The target is a helix-turn-helix transcriptional regulator from Pseudomonadota, possibly a single domain of the full protein. Its site combines helices with neighbouring strands and loops, and the binder is a 117-residue nanobody. All structures and binding effects described here are computed, and none is measured.

Target sequence: MDTAECTGDKPCPLRELLSRLGDKWSLLTIMALAKAGENPCRFSELMRNINGISQRMLTTTLRHLERDGVISRRVYAEVPPRVEYALTERGRSLLIPVKSLVTWVEGNWPEIEKARNAFDASQ

Starting binder sequence: EVQLVESGGGLVQTGGSLRLSCTASGSILDFLFMGWYRQVPGTQYELVAGIFLDDDIKYEDSVKGRFTISRDNAKNTLYLQMNSLKPEDTGMYYCAGERALTGKSSWGQGTQVTVSS

Here is the predicted structure of the unmutated complex.
């Protein structure tokens, strides 16, 4: 019912979120933070754990996720300085649909690859 | 390794102004976060003002409206403009930051700010 309204020009929360959360870097960052469990992560840890992400890309991704309340950023008032990132309650609730997507991908990827190869071979 | 060198401290009367500078030996854009920390003798360090790589800025409540943090990326220099100084602003001021790629911290030797009544 409400899904049909997202295909037009009207304001749509799903379209808003997909333009900001639906890229691979946002999902990979959410998954990297989830893998740390209850522990917050440093920026450098995220850089190492998200293969291929650039510093600029991670900075932009974290800003968008923080703006949407999916992650939090904490600066400790101590020396040496330390900045940490963690999923919020909203961010953890997002793991449910994200894990479902991952499960679908893992179950279907072999057949998707077969279809891709068949298509490419017919060109 | 990036070195940080502070300057601009000194003795000033209450209500006066000082501008602190922190020059990095490398690119200041290598830092996820840079800030000015101060220590009053007998106390813990406190973050006075900080700036993130994404230009977000944080101030300690007691300095809001009086202090302004900024940076000049071309000169690899972080600044702290301190106006309306009070005796309680007296302390050793340090420039420090967390490196984005390594997570390692850098900090300088500090510059003394003394505000007389």
């Amino acid at each position: 019912m409400d899904t049909a309204e997202c295909t037009g020009d009207k304001p749509c929360p799903l379209r808003e979120l997909l333009s900001r959360l639906g890229d691979k870097w946002s999902l990979l960052t959410i998954m990297a933070l989830a893998k740390a469990g209850e522990n917050p992560c440093r920026f450098s840890e995220l850089m190492r754990n998200i293969n291929g992400i650039s510093q600029r890309m991670l900075t932009t991704t974290l800003r968008h996720l923080e703006r949407d309340g999916v992650i939090s950023r904490r600066v400790y008032a101590e020396v040496p300085p330390r900045v940490e990132y963690a999923l919020t309650e909203r961010g953890r609730s997002l793991l449910i649909p994200v894990k479902s997507l991952v499960t679908w991908v893992e179950g279907n990827w072999p057949e998707i690859e077969k279809a891709r190869n068949a298509f490419d071979a017919s060109q | 390794e990036v070195q940080l060198v502070e300057s601009g401290g000194g003795l000033v009367q209450t209500g006066g102004s000082l501008r602190l500078s922190c020059t990095a030996s490398g690119s200041i854009l290598d830092f996820l976060f840079m800030g000015w920390y101060r220590q009053v003798p007998g106390t813990q360090y406190e973050l006075v003002a900080g700036i993130f790589l994404d230009d977000d800025i944080k101030y300690e409540d007691s300095v809001k409206g009086r202090f302004t943090i900024s940076r000049d990326n071309a000169k690899n220099t972080l600044y702290l403009q301190m106006n309306s100084l009070k005796p309680e602003d007296t302390g050793m001021y340090y420039c420090a930051g967390e490196r984005a790629l390594t997570g390692k911290s850098s900090w300088g030797q500090g510059t003394q700010v003394t505000v007389s009544s």

Numbering is sequential along each chain and follows no antibody scheme. The target's helices contribute Phe43, Ser44, Met47, Gln55, Thr59, Arg63 and Glu66 to the site, its strands Arg73, Val75, Arg82, Val83 and Tyr85, and its loops Arg42 and the stretch from Ala77 to Pro81. All mutations are in the binder. Each design is compared with its parent, the best design up to that point.

Design 1 combines K58W in CDR2 with T102H in CDR3. Lys58 grazes target Val75, and Thr102 grazes target Ser44. As for this pair, the binder ends up binding far worse in the prediction. No reliable complex is obtained. The larger rings may not fit at the interface edge, but their effects cannot be separated.

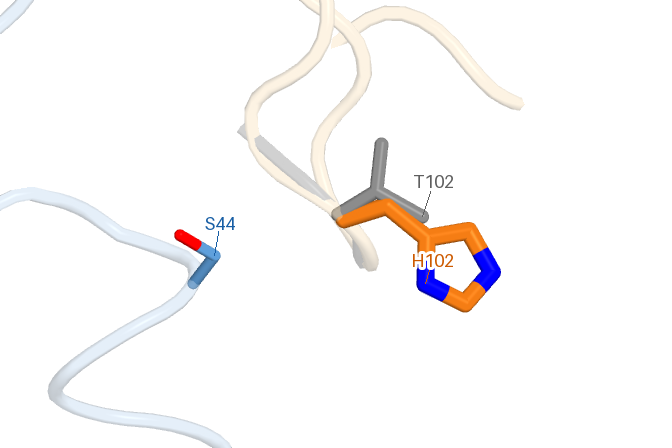
T102H near target Ser44, with the old side chain in gray, the new one in orange and target residues in blue. These views use one predicted model apiece and draw its polar contacts as dashes; the discussion ignores those that don't recur across predictions.

Design 2 carries D56W in CDR2 and S105E in CDR3. Asp56 forms a salt bridge with target Arg73, while Ser105 rests against target Pro80 and hydrogen-bonds to the Pro81 backbone. If both are applied, predicted binding goes down sharply. The binder's placement becomes uncertain. Tryptophan cannot supply the charge pair, and glutamate may be too long and polar beside the prolines.

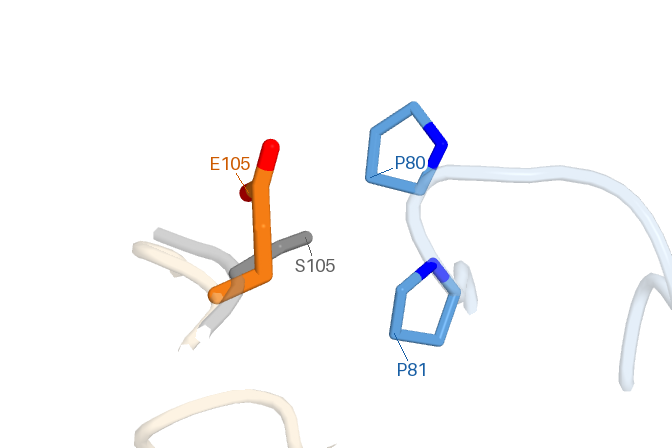
S105E beside target Pro80 and Pro81.

Design 3 joins D56W to G97W and L101Q in CDR3. Asp56 pairs with target Arg73, Gly97 skims target Pro81, and Leu101 lies against target Met47. Modelled binding, given these mutations, drops steeply. No dependable binding mode emerges. The missing acid and the bulk added in place of glycine are both plausible causes.

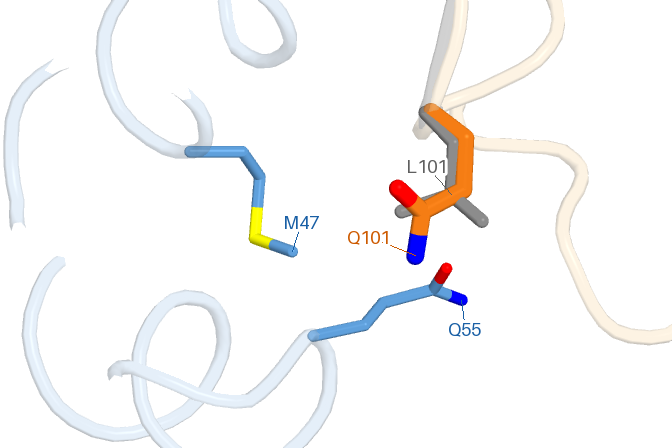
L101Q with target Met47 and Gln55.

Design 4 introduces G97V and G103L in CDR3. Gly97 lies just within reach of target Pro81, and the Gly103 backbone hydrogen-bonds to target Arg42. Under these mutations, computed affinity moves far downward, and the complex is not modelled with confidence. Glycine permits tight turns and close approach, which CDR3 may need at either position.

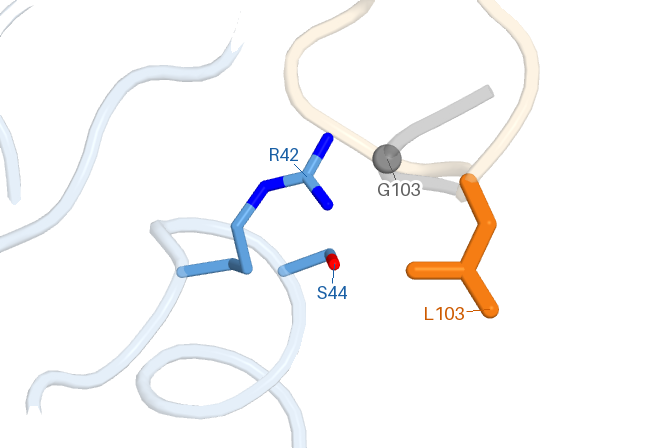
G103L near target Arg42 and Ser44.

Design 5 pairs F52W in CDR2 with A100S in CDR3. Phe52 covers target Arg73, Val75 and Val83, and Ala100 sits against target Phe43 and Gln55. The pair is expected to weaken binding. Trp52 no longer reaches Val83, while Ser100 adds hydrogen bonds to Gln55 and the target's Ser44 backbone. Binder Asp54 meets target Thr59 but loses its Arg73 salt bridge, and binder Leu101 leaves target Met47. These losses apparently outweigh the new polar contacts.

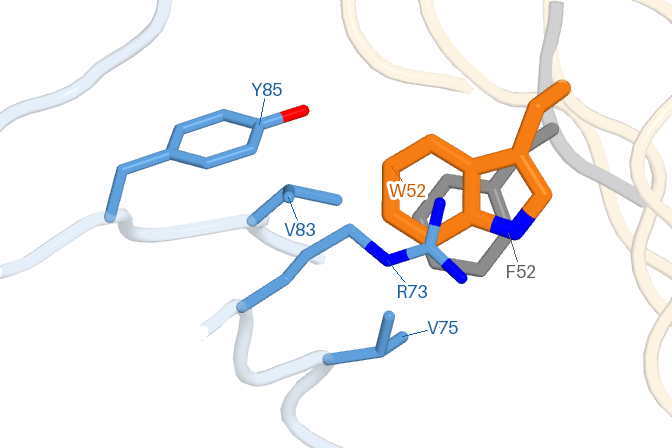
F52W among target Arg73, Val75, Val83 and Tyr85.

Design 6 carries G97D and A100R. Gly97 brushes target Pro81, and Ala100 contacts target Phe43 and Gln55. The short version for this pair: likely worse binding. Asp97 adds no contact, whereas Arg100 hydrogen-bonds to target Gln55 and Thr59. However, binder Leu29 and Leu53 lose Gln55, which binder Leu101 now touches, and binder Asp56 comes near the like-charged target Glu66. The long arginine may displace its neighbours.

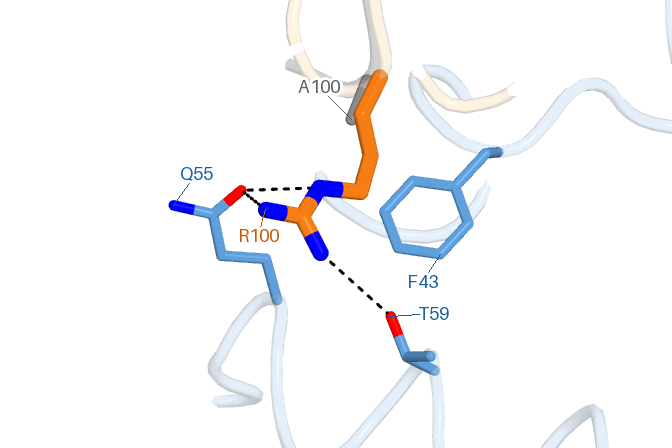
A100R with target Phe43, Gln55 and Thr59.

Design 7 combines L32F in CDR1, F52Y and T102P. Leu32 contacts target Phe43 and Val83, Phe52 lies across target Arg73, Val75 and Val83, and Thr102 grazes target Ser44. As for this set, the binder ends up with far worse predicted binding. Its orientation is unresolved. A hydroxyl near the valines or a proline restricting CDR3 could be responsible.

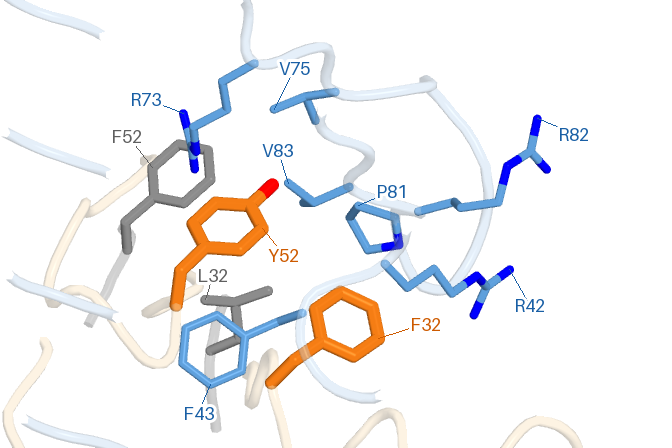
F52Y and L32F with target residues including Phe43, Arg73, Val75 and Val83.

Design 8 introduces L53I and D55G in CDR2, together with S105G. Leu53 rests on target Gln55, binder Asp55 has no persistent partner, and Ser105 contacts target Pro80 and the Pro81 backbone. If these are applied, predicted binding goes up. Ile53 only grazes target Gln55 and Thr59, Gly55 remains free, Gly105 skims Pro80, and binder Leu29 loses its hydrogen bond to Gln55. These lighter contacts do not explain the gain, though the glycines might relieve loop strain. All three mutations are carried forward.

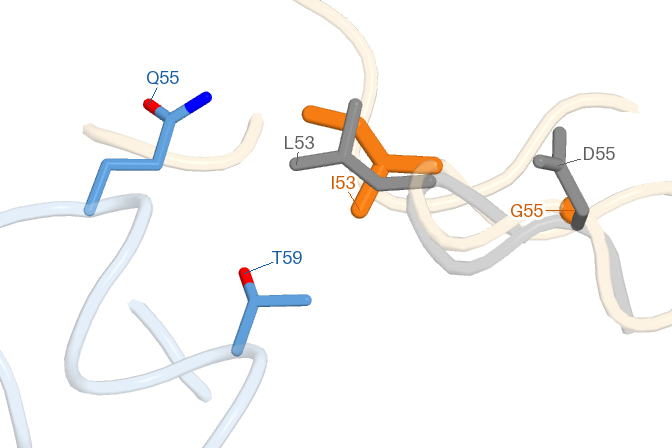
L53I and D55G near target Gln55 and Thr59.

Design 9 carries F33Y in CDR1 and D56N. Phe33 sits against target Val75, Pro81 and Val83, and Asp56 pairs with target Arg73. Computed binding, given this pair, drops sharply, and no trustworthy complex results. Although both mutations look conservative, one brings a hydroxyl to a nonpolar patch and the other removes a complementary charge. Either could be costly.

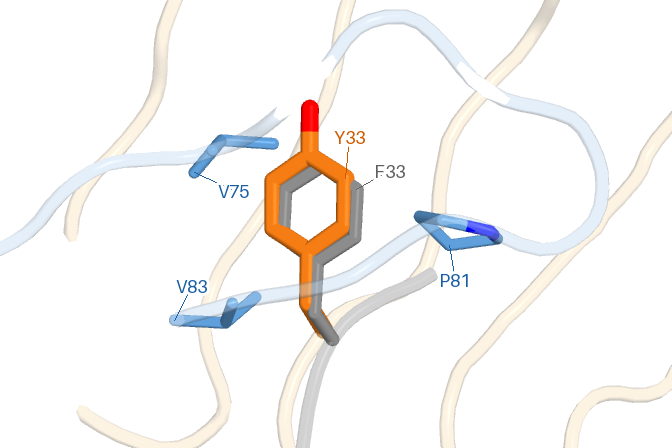
F33Y with target Val75, Pro81 and Val83.

Design 10 combines L32F with F33V. Leu32 touches target Phe43 and Val83, and Phe33 spans target Val75, Pro81 and Val83. Under this pair, modelled affinity moves far downward. The binder has no well-defined position. Valine is probably too short to cover the patch, and a ring at the adjacent position evidently does not compensate.

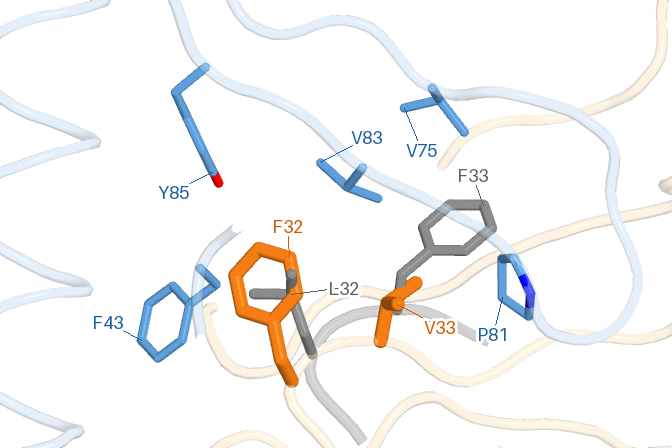
L32F and F33V with target Phe43, Val75, Pro81, Val83 and Tyr85.

Design 11 pairs L32F with L101R. Leu32 contacts target Phe43 and Val83, and Leu101 contacts target Met47. The pair is expected to improve binding. Phe32 extends to target Tyr85, while Arg101 gives up Met47 and only brushes target Ser44 and Arg48. In CDR2, Asp54 gains contact with target Thr59 and a salt bridge to target Arg63, and Lys58 settles onto target Val75. The broader interface may explain the gain, and L32F alone is unlikely to account for designs 7 and 10. This design becomes the parent.

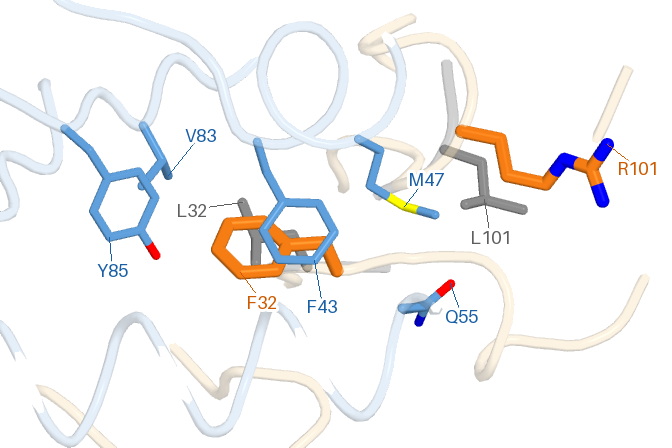
L32F and L101R with target Phe43, Met47, Gln55, Val83 and Tyr85.

Design 12 introduces I53H and K58W. Ile53 lightly contacts target Gln55 and Thr59, and Lys58 lies along target Val75. The short version for these mutations: likely much worse binding. No credible arrangement is found. K58W also occurs in design 1, which suggests a poor fit for the rigid indole, although it is never tested alone.

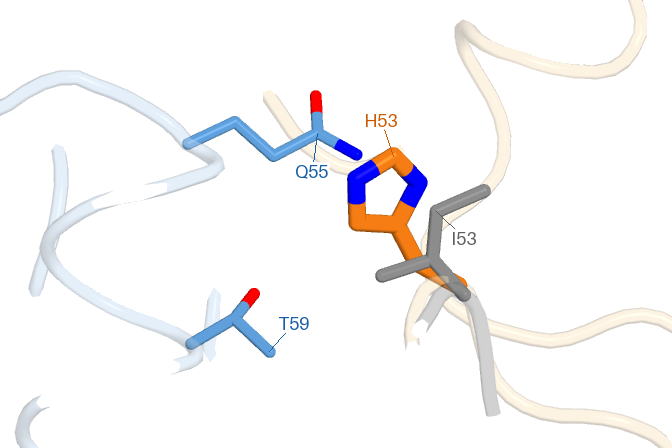
I53H near target Gln55 and Thr59.

Design 13 carries E98L and G103R in CDR3. Glu98 forms a salt bridge with target Arg42 and a hydrogen bond to the target's Val83 backbone. The Gly103 backbone bonds to target Arg42 and Ser44. As for this pair, the binder ends up binding far worse in the model, with no reliable placement. Removing an acid and adding a base probably turns attraction to Arg42 into repulsion.

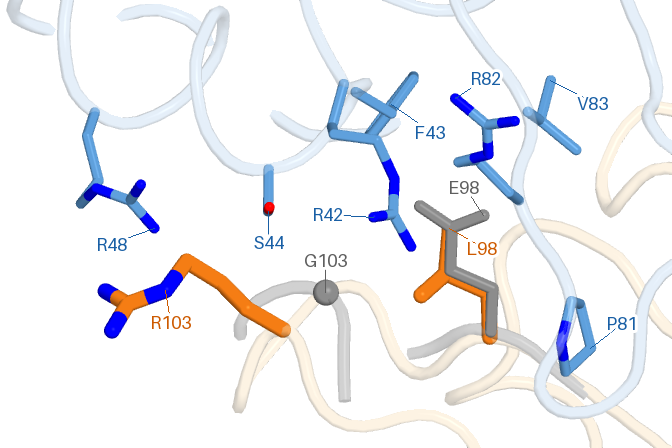
E98L and G103R, laid onto the parent's pose, with target residues including Arg42, Ser44, Arg48 and Val83.

Design 14 combines F33G, T102S and G103Q. Phe33 covers target Val75, Pro81 and Val83, Thr102 skims target Ser44 and Arg48, and Gly103 hydrogen-bonds to target Arg42 and Ser44. If all three are applied, predicted binding goes down steeply. The complex is poorly defined. Deleting the ring likely leaves a hydrophobic gap, and glutamine may disturb the CDR3 backbone.

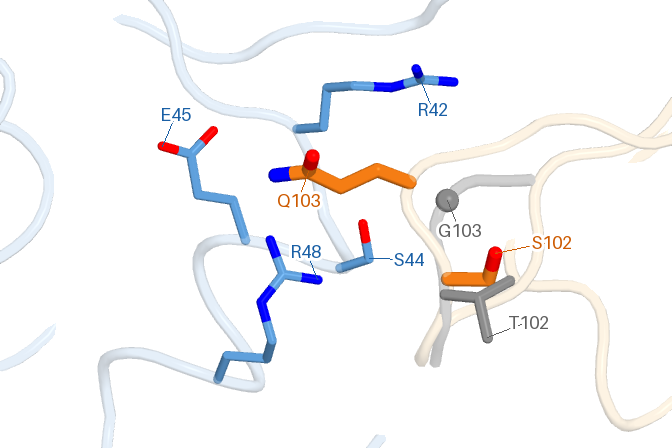
G103Q and T102S near target Arg42, Ser44, Glu45 and Arg48.

Design 15 introduces F32V and, in CDR2, I57T. Phe32 contacts target Phe43, Val83 and Tyr85, while Ile57 has no lasting target contact. Computed binding, given this pair, rises. Val32 keeps Phe43 and Val83, and Thr57 remains free. Binder Tyr37, in the framework, gains a hydrogen bond to the target's Glu78 backbone, and binder Ile53 closes onto target Gln55. Against this, binder Asp54 leaves target Thr59 and nears target Glu66, and binder Ala96 and Gly103 release target Pro81 and Ser44, respectively. The smaller valine may let the binder seat differently, but neither mutation is isolated. Both pass into the new parent.

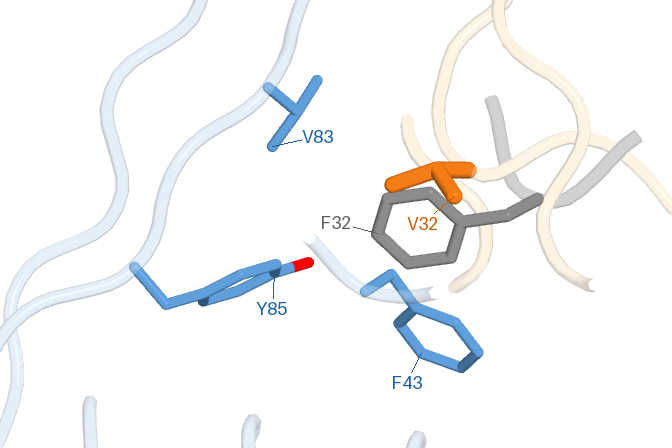
F32V with target Phe43, Val83 and Tyr85.

Design 16 restores three starting residues through V32L, I53L and G55D. Val32 touches target Phe43 and Val83, Ile53 touches target Gln55 and Thr59, and Gly55 has no steady partner. Under these mutations, predicted affinity moves downward. Leu32 keeps both contacts and Asp55 makes none, but Leu53 misses Thr59. Framework Tyr37 and Leu47 lose target Glu78 and Ala77, respectively, suggesting that changes in the CDRs shift the framework's fit.

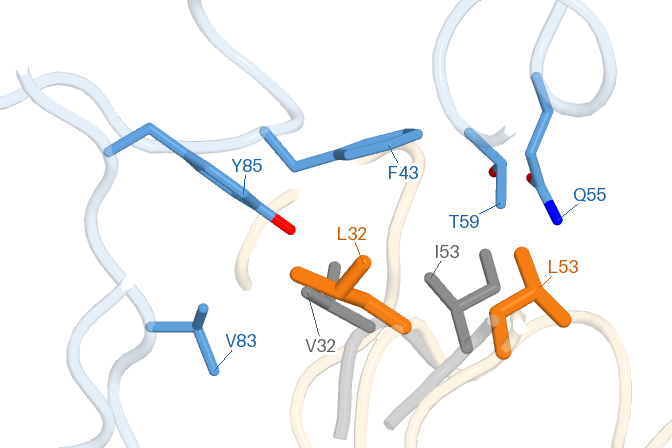
V32L and I53L with target Phe43, Gln55, Thr59, Val83 and Tyr85.

Design 17 pairs V32A with I53L. Val32 lies against target Phe43 and Val83, and Ile53 against target Gln55 and Thr59. The pair is expected to weaken binding. Leu53 retains both partners here, but Ala32 reaches only Phe43, and framework Trp107 moves from target Val79 to Pro80. Alanine is probably too small to bridge to Val83, although I53L may contribute.

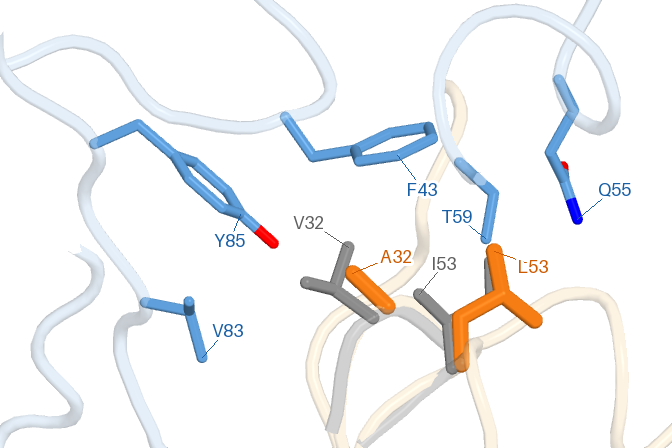
I53L and V32A with target Phe43, Gln55, Thr59, Val83 and Tyr85.

Design 18 combines V32L and I53L with R99D in CDR3. Val32 contacts target Phe43 and Val83, Ile53 contacts target Gln55 and Thr59, and Arg99 has no regular partner. The short version for this set: likely far worse binding. Leu32 keeps its contacts, Leu53 loses Thr59, and Asp99 stays free. Binder Leu47 leaves target Ala77, although binder Ala96 regains target Pro81 and binder Asp54 moves away from target Glu66. The contacts do not explain a larger drop than in design 16, so the charge reversal may act indirectly.

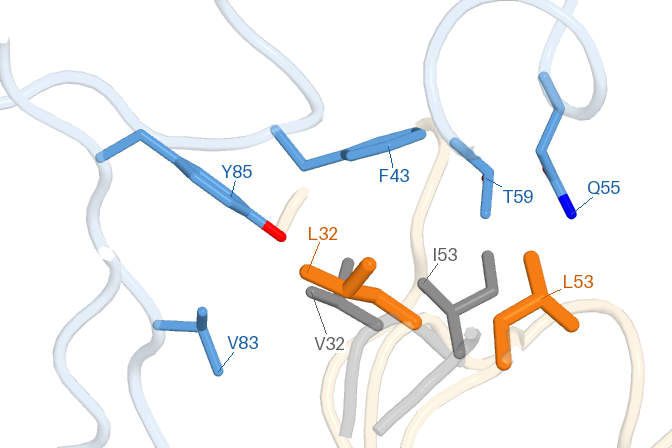
V32L and I53L beside target Phe43, Gln55, Thr59, Val83 and Tyr85.

Design 19 carries G103D, G105S and S106R in CDR3. The Gly103 backbone bonds to target Arg42, while Gly105 and Ser106 graze target Pro80. As for these mutations, the binder ends up with worse predicted binding. Ser105 sits closer to Pro80 and Arg106 has no stable contact. Asp103 only brushes target Arg42 and Ser44, without the backbone bond, so a complementary charge apparently cannot replace the geometry that glycine allows.

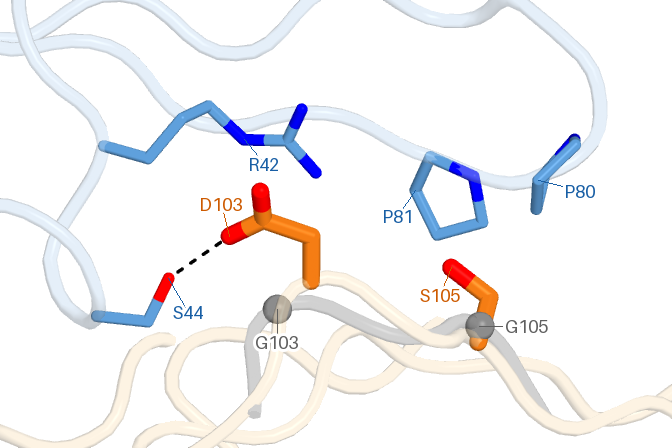
G103D and G105S near target Arg42, Ser44, Pro80 and Pro81.

Design 15 is the best overall. It differs from the start by L32V, L53I, D55G, I57T, L101R and S105G, and is predicted to bind far better, with a confidently modelled interface.

Final binder sequence: EVQLVESGGGLVQTGGSLRLSCTASGSILDFVFMGWYRQVPGTQYELVAGIFIDGDTKYEDSVKGRFTISRDNAKNTLYLQMNSLKPEDTGMYYCAGERARTGKGSWGQGTQVTVSS

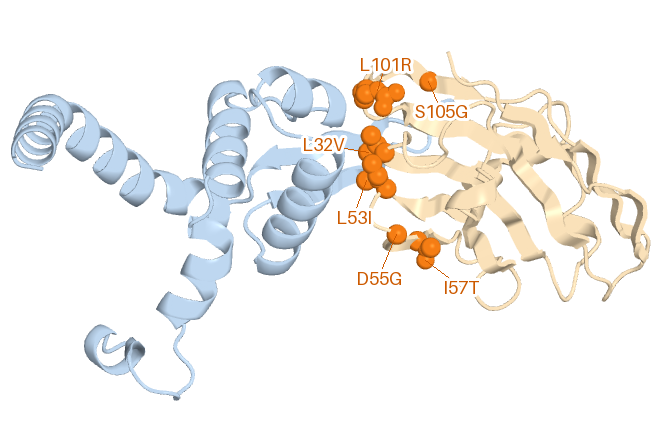
The whole final complex, with the target in pale blue, the binder in pale orange and side chains that differ from the start as orange spheres.

Because every design changes several residues, preferences at individual positions are inferences. The predictions favor hydrophobic cover of target Phe43, Val75, Pro81 and Val83, supplied by phenylalanines at binder positions 33 and 52 and a compact valine at 32. Binder Ile53 and a small Ala100 suit the helical surface around target Gln55. Framework Tyr37, Tyr45, Leu47 and Trp107 hold the target loop from Ala77 to Pro81.

The favored polar contacts are acids facing the target's arginines: binder Asp54 and Asp56 at Arg73, with Asp54 also bonding to Arg63, and binder Glu98 at Arg42. Glycine is preferred at binder positions 97 and 103, the latter keeping a backbone hydrogen bond to Arg42. The predictions argue against removing Asp56 or Glu98, replacing either phenylalanine even with a similar ring, placing tryptophan at 58, shrinking 32 to alanine, or enlarging 100 for extra hydrogen bonds at the expense of neighbouring contacts.